# A minibinder against holo-[acyl-carrier-protein] synthase

The target was bacterial holo-[acyl-carrier-protein] synthase.

Target sequence: MSAGLGIDLVRIERIRRVLDDHPERFRSRVFTPTECRDAADRGAGEVASLAARFAAKEAALKALGTGRGSGIGWKDVEVQRTGSGAPILLLHGAAADRARMLGLSNWRVSLTHDRETAGAVVVANSTGGPA

Starting binder: SLSAKEIRDLLNEASRIIGELAPKPTTEEAQEELYQLAIAFLKNQSATYRVIPEGKSPKKYFKRIVAILREVKEMAKDSADLANRAQKVIDALS

In silico complex, binder last:
Amino acid sequence: MSAGLGIDLVRIERIRRVLDDHPERFRSRVFTPTECRDAADRGAGEVASLAARFAAKEAALKALGTGRGSGIGWKDVEVQRTGSGAPILLLHGAAADRARMLGLSNWRVSLTHDRETAGAVVVANSTGGPA
Amino acid sequence: SLSAKEIRDLLNEASRIIGELAPKPTTEEAQEELYQLAIAFLKNQSATYRVIPEGKSPKKYFKRIVAILREVKEMAKDSADLANRAQKVIDALS
Repeated sequence: MSAGLGIDLVRIERIRRVLDDHPERFRSRVFTPTECRDAADRGAGEVASLAARFAAKEAALKALGTGRGSGIGWKDVEVQRTGSGAPILLLHGAAADRARMLGLSNWRVSLTHDRETAGAVVVANSTGGPA
Repeated sequence: SLSAKEIRDLLNEASRIIGELAPKPTTEEAQEELYQLAIAFLKNQSATYRVIPEGKSPKKYFKRIVAILREVKEMAKDSADLANRAQKVIDALS
């Protein structure tokens, strides 16, 4: 898996089923309170919004060259919104530590979804990147 | 003709190629171009992730994805491995 860019897609129905089976546990273990509030604010779009954030977390792990091993938790990758509504990616804890170790900074995220899938692209600049 | 699984596998391979390109661009312009290609790729593959969309021509989705992958292959030209893998996906979807 490469460092610096990750792409992930997830079926929205997969997220819906996990929410139906584990509504409190899935939300609290995977998403920050801010992410949960932002998704809930989408009303009928809540599940798609959570699915897109899940895809962003997966994409970020790919960009860091790892899976969830080595102490990186789901909430160590957080999607927030600016005042304009544009998504931003924040890394915390072990994810931030790994990004620093790899020389990756200036994280950006793009989210998309249709009726059936949600997806994300995550990218970071290399500290020693080409001029 | 390609099955839904074969299409999914090819698109997953394309995603891996794009990701493996991430550390290779030598200029900020090339890094930005790769990011924009990855976004375009994501947007054009989302409708085909699960199955070929009902009532839509799969050829239209392949044409756009193939165009994106040709740009990816050009960015991969200094890596025979990545360029060959990109060409194989292009050939399979063309």

All structures and binding outcomes here were predicted, with no experimental measurement behind them.

## Helix 2 and the loop before it

In round 1, introducing F41A into the binder sharply lowered its predicted affinity. F41, on helix 2, had rested against target I7, and with alanine there the binder could not be placed reliably on the target. Removing the ring probably cost hydrophobic packing. The starting design remained the current lead.

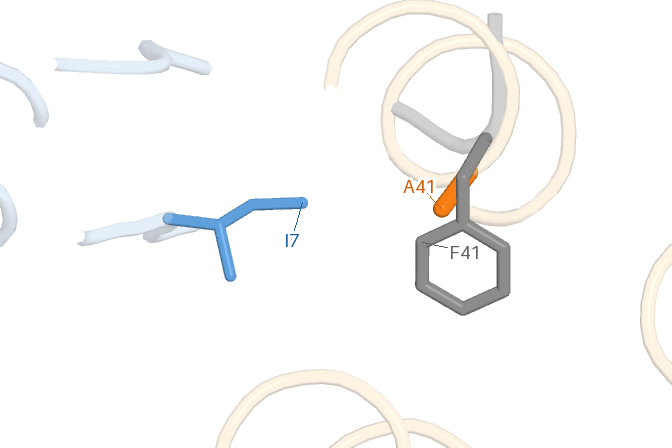
F41A beside target I7, with the old side chain in gray, the new one in orange and the target in blue. The close-ups each come from a single predicted structure, whose polar contacts are dashed; some don't hold up in repeat predictions, and the text doesn't count them.

In round 2, the modelled effect of T27W was a large drop in binding. The binder's loop residue T27 had made no consistent contact with the target, yet the variant had no dependable bound arrangement. The contacts did not explain this loss.

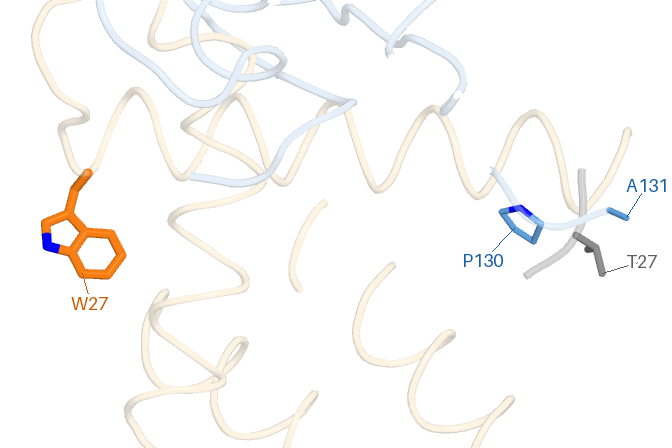
T27W near target P130 and A131, with the variant laid onto the earlier design's pose.

With A38F engineered into it in round 3, the binder was predicted to be a far looser partner. A38 had nestled against target L5 and V121, whereas the variant found no convincing fit. The likely reason was space: a methyl group could sit between the helix and the target's strands, but a benzyl group could not.

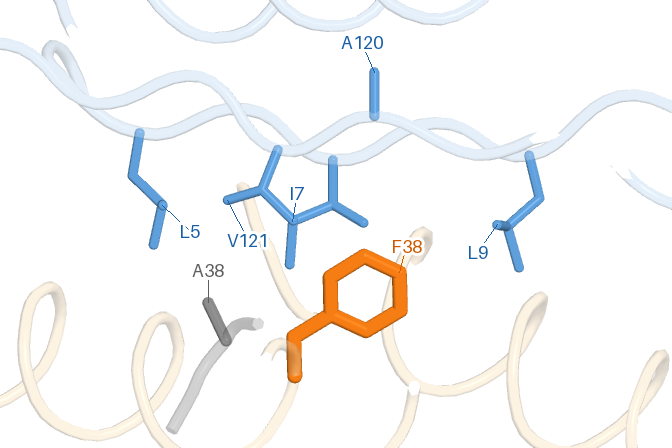
A38F among target L5, I7, L9, A120 and V121.

Compared with the current lead, the binder carrying P53K in round 4 showed a large gain in predicted affinity. P53, on helix 2, had lacked a lasting partner, while K53 lay against target E116 and formed a salt bridge with it. Binder A38 and L42 also gained packing on target I7, and binder S46 gained a hydrogen bond to target D114, although binder Y49 lost contact with target T117. Both the charge pairing and the removal of a helix-disrupting proline may have helped. This variant became the current lead.

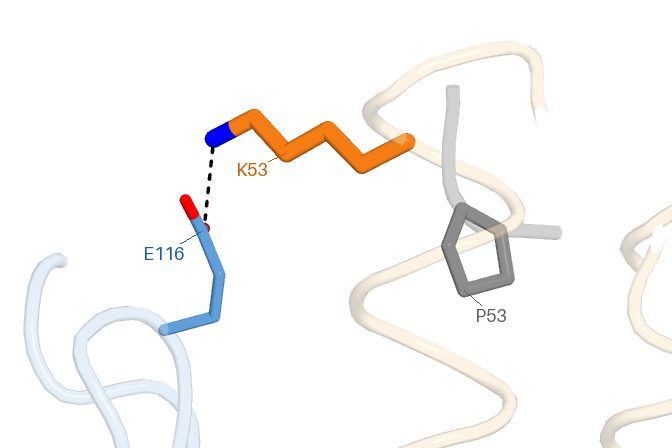
P53K beside target E116, with the old binder laid onto the new pose.

The T26K variant of round 5 was computed to bind about as tightly as the current lead. The loop threonine had no regular target contact, and lysine only grazed target M1, presumably too lightly to matter. The edit was not kept.

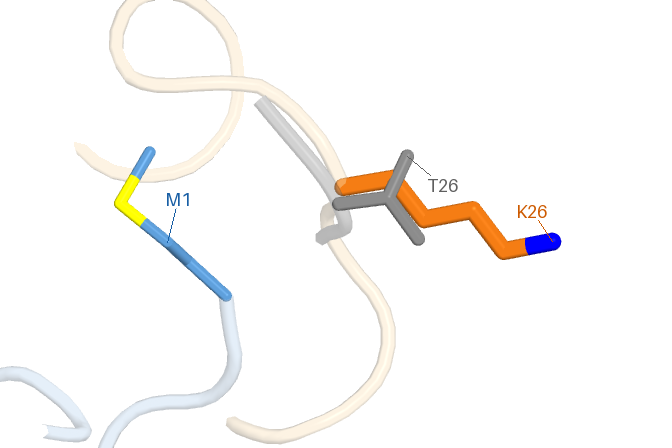
T26K near target M1.

## The surface around target L5 and I7

In round 6, S15N appeared to compromise predicted binding. S15, on helix 1, only brushed target I7 in the current lead, and asparagine pressed more fully against it. A larger side chain may have crowded this spot, so added contact did not imply a better fit.

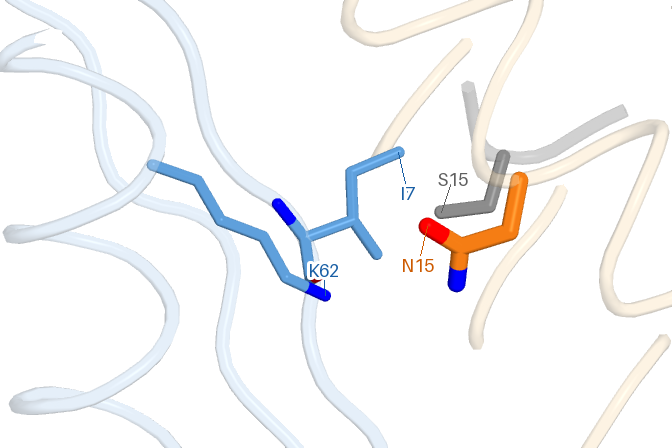
S15N with target I7 and K62.

Introducing L34F in round 7 greatly lowered the expected affinity. Both side chains reached target L5, but binder A22 lost its packing on target G4, and binder A38 lost its packing on target L5 and I7. The ring seemed to act as a wedge, holding these small residues away from the target.

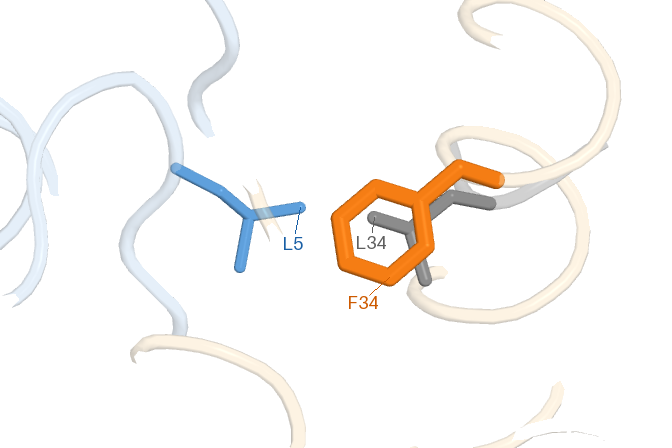
L34F beside target L5.

The effect of I18A in round 8 was weaker modelled binding. I18, on helix 1, had leaned on target I7, whereas alanine merely skimmed target L5. Binder A38 also lost contact with that leucine. Isoleucine probably supplied the nonpolar reach needed to meet the strand.

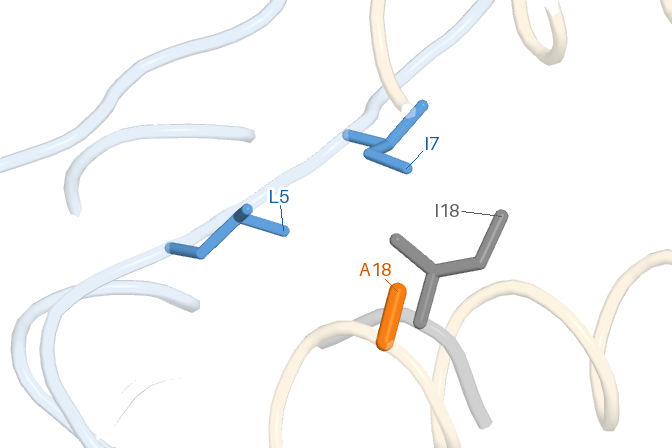
I18A with target L5 and I7.

Given L42Y in round 9, the binder became a much looser partner in the prediction. L42 had sat among target I7, L9, T112, G119, A120 and V121. Tyrosine formed hydrogen bonds to the backbone of T112 and G119 but gave up A120 and V121. Binder A38 also parted from target V121, and binder S46 lost a hydrogen bond to target T117. The new bonds apparently could not repay the cost of accommodating the ring.

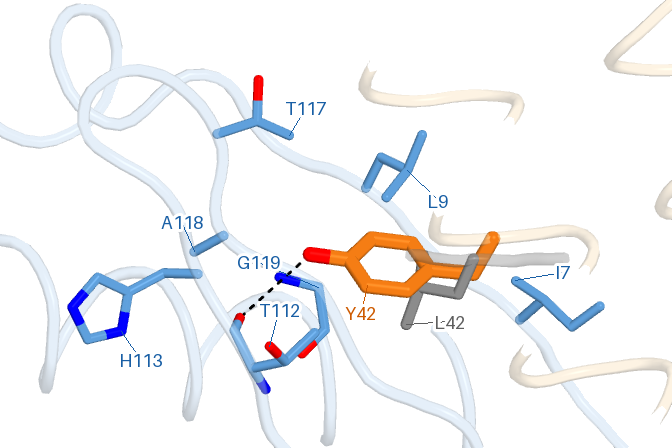
L42Y among target residues including I7, L9, T112, T117 and G119.

Relative to the current lead, the binder carrying S15Y in round 10 showed a large loss of predicted affinity. Tyrosine packed against target I7, and binder P23 picked up target S2. However, binder A22 left target G4, and the hydrogen bond from binder S46 to target T117 disappeared. Such scattered changes suggested that bulk at position 15 shifted how the whole binder sat.

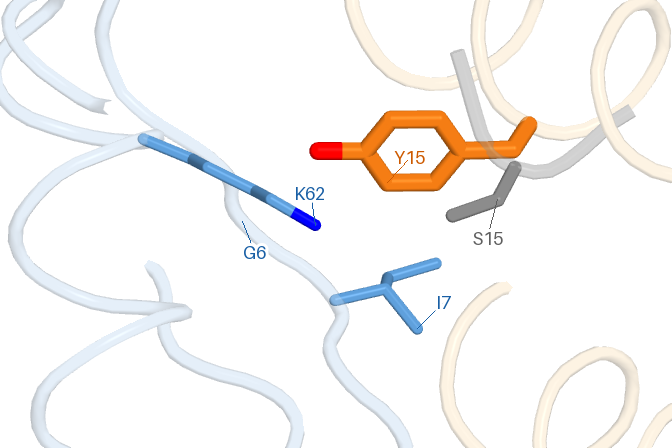
S15Y with target G6, I7 and K62.

## The flanks of the interface

The K53R variant of round 11 was predicted to bind about as tightly as the current lead. Arginine preserved the packing and salt bridge with target E116. It also reached the positively charged target R11, where repulsion may have offset the extra contact. Lysine was retained.

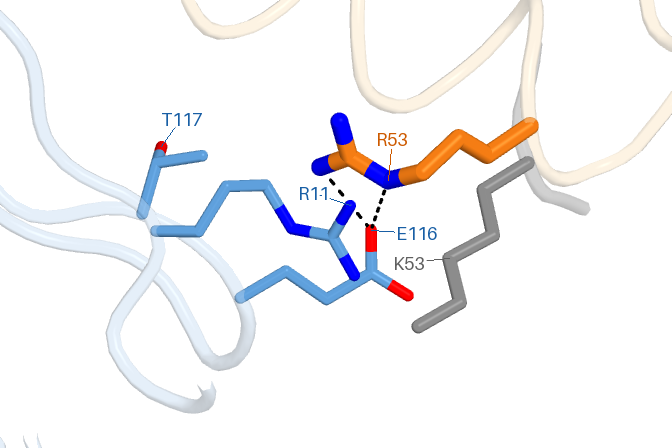
K53R with target R11, E116 and T117.

In round 12, A22I appeared to weaken computed binding. A22, on helix 1, had fitted closely against target G4 and L5, while isoleucine managed only a glancing contact with target A3. Glycine lets a partner approach the backbone closely, and a branched side chain probably prevented that approach.

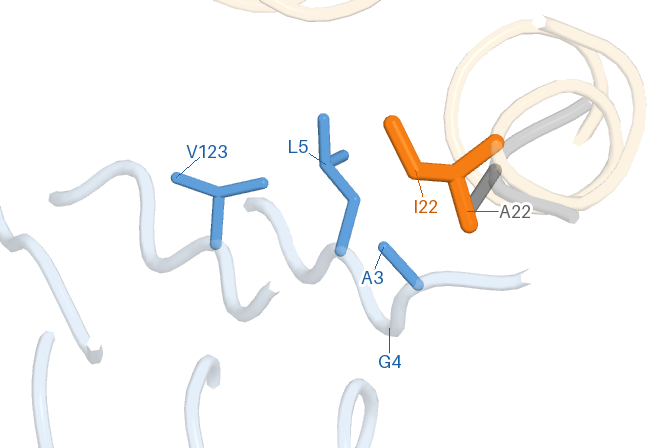
A22I with target A3, G4, L5 and V123.

Introducing S15L in round 13 lowered predicted affinity severely. Leucine made fuller contact with target I7 than serine had, but binder A22 again lost target G4. An amide, an aromatic and an aliphatic side chain had now all fared worse than serine, which pointed to size more than polarity as the constraint.

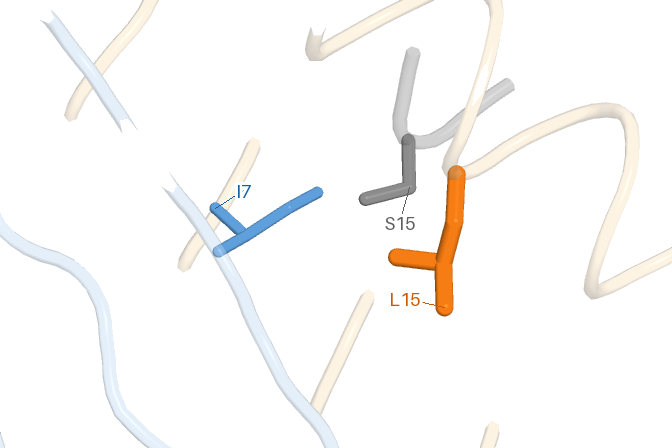
S15L beside target I7.

## The central patch and neighbouring loops

In round 14, L42V left modelled binding comparable to that of the current lead. Valine held on to target I7, L9 and V121 while relinquishing T112, G119 and A120. Contact with the larger hydrophobic side chains was apparently enough. Leucine stayed in place.

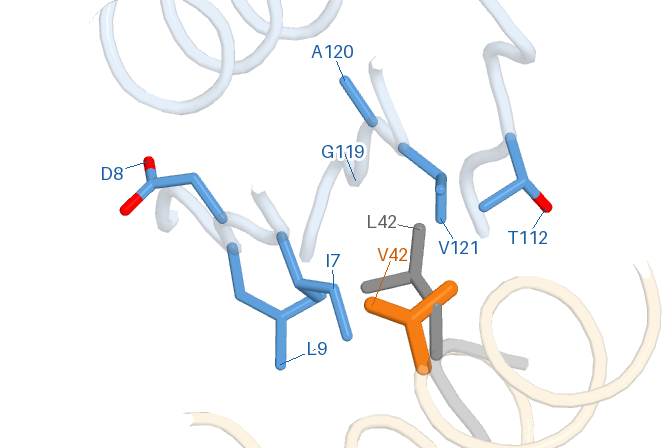
L42V among target residues including I7, L9, T112, G119, A120 and V121.

With R50Y built in for round 15, the binder was expected to be an essentially unchanged partner. R50, on helix 2, had formed a salt bridge with target D114. Tyrosine instead hydrogen-bonded to target R115 and lay against R115 and E116. One way of holding this loop seemed to substitute for the other, and the edit was not adopted.

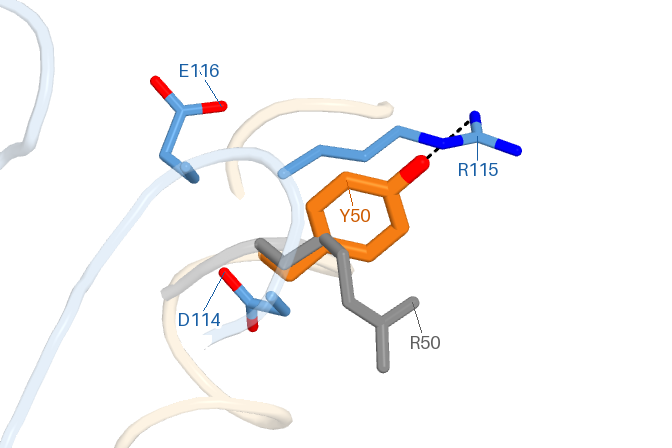
R50Y with target D114, R115 and E116.

Against the current lead, the binder carrying P25L in round 16 showed a gain in predicted affinity. The loop proline had no persistent target contact, and leucine itself touched target S2 only lightly. Nearby, however, binder A22 and Q31 gained packing on target A3, and Q31 gained a hydrogen bond to the backbone of target S2. Replacing the rigid proline may have let this region settle against the target's N-terminus. P25L joined P53K in the current lead.

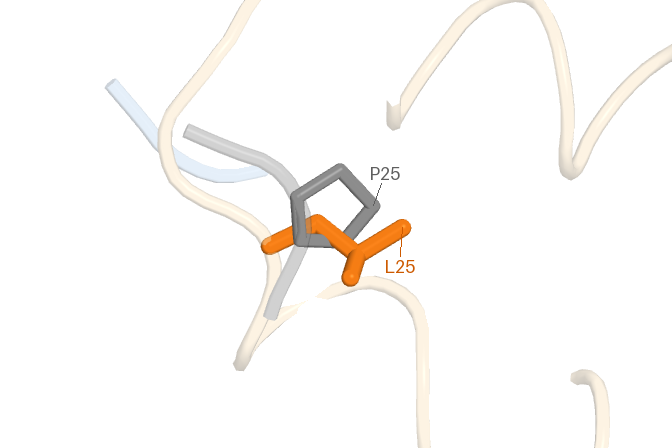
P25L, with no target residue close enough to be drawn.

The T26K variant, remade on this new background in round 17, was computed to bind about as tightly as the current lead. Once more, lysine just brushed target M1 where threonine had no stable contact, and the edit was set aside.

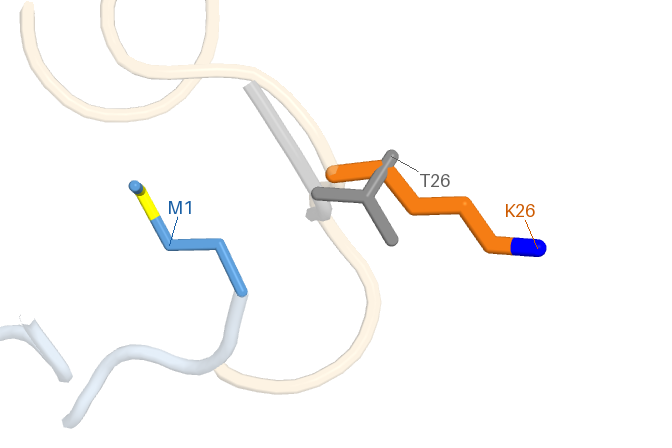
T26K with target M1.

In round 18, L42F appeared to compromise predicted binding heavily. Phenylalanine kept leucine's partners except target A120, but binder A22, A38 and S46 lost their respective contacts with target G4, V121 and T117. Since tyrosine had fared similarly and valine had been tolerated, aromatic bulk was the likelier problem than tyrosine's hydroxyl.

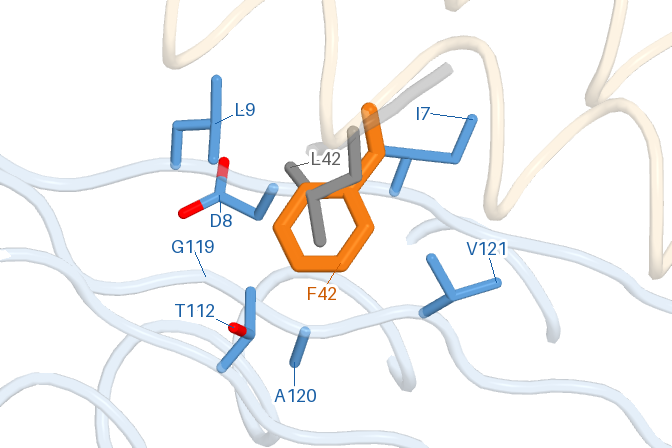
L42F among target residues including I7, L9, T112, G119, A120 and V121.

Introducing K43Y in round 19 kept predicted affinity about level. K43, on helix 2, had made only marginal contact with target T112, and tyrosine made no consistent contact, suggesting that this position contributed little. The edit was not carried forward.

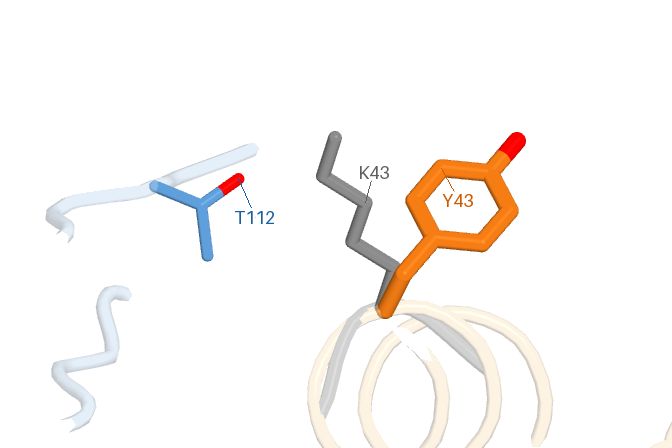
K43Y near target T112.

## The interface as a whole

The best design carried P53K and P25L and ranked far above the start in predicted binding.

Its sequence was: SLSAKEIRDLLNEASRIIGELAPKLTTEEAQEELYQLAIAFLKNQSATYRVIKEGKSPKKYFKRIVAILREVKEMAKDSADLANRAQKVIDALS

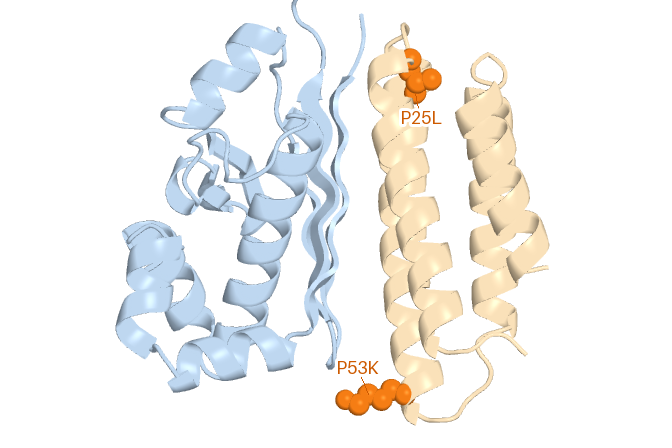
The final complex, with the target in pale blue, the binder in pale orange and the side chains changed by P25L and P53K as orange spheres.

The predictions favored a closely fitted, largely hydrophobic face against the target's strands. Binder I18 and L34 suited target I7 and L5 as medium-sized aliphatic residues, position 42 accepted leucine or valine, and F41 was much preferred to alanine. Small side chains were favored at binder S15, A22 and A38. Binder Y35 and I39 also covered target V121, and binder Q45 and Y49 covered target L9, though these positions were never varied.

Around that face, the models favored polar partners. Lysine or arginine at binder position 53 paired with target E116, and arginine or tyrosine at position 50 engaged the same loop. Among the unedited binder residues, S46 hydrogen-bonded to target D114 and T117, Q31 did so to target S2 and N125, and E32 formed a salt bridge with target R108. In the binder's loop, leucine was preferred at position 25.

The predictions argued against proline at binder positions 25 and 53, tryptophan at 27, trimming 18 or 41 to alanine, aromatic rings at 34 or 42, and added bulk at 15, 22 or 38. Along the strands, they consistently favored side chains that left room for the rest of the binder to sit close.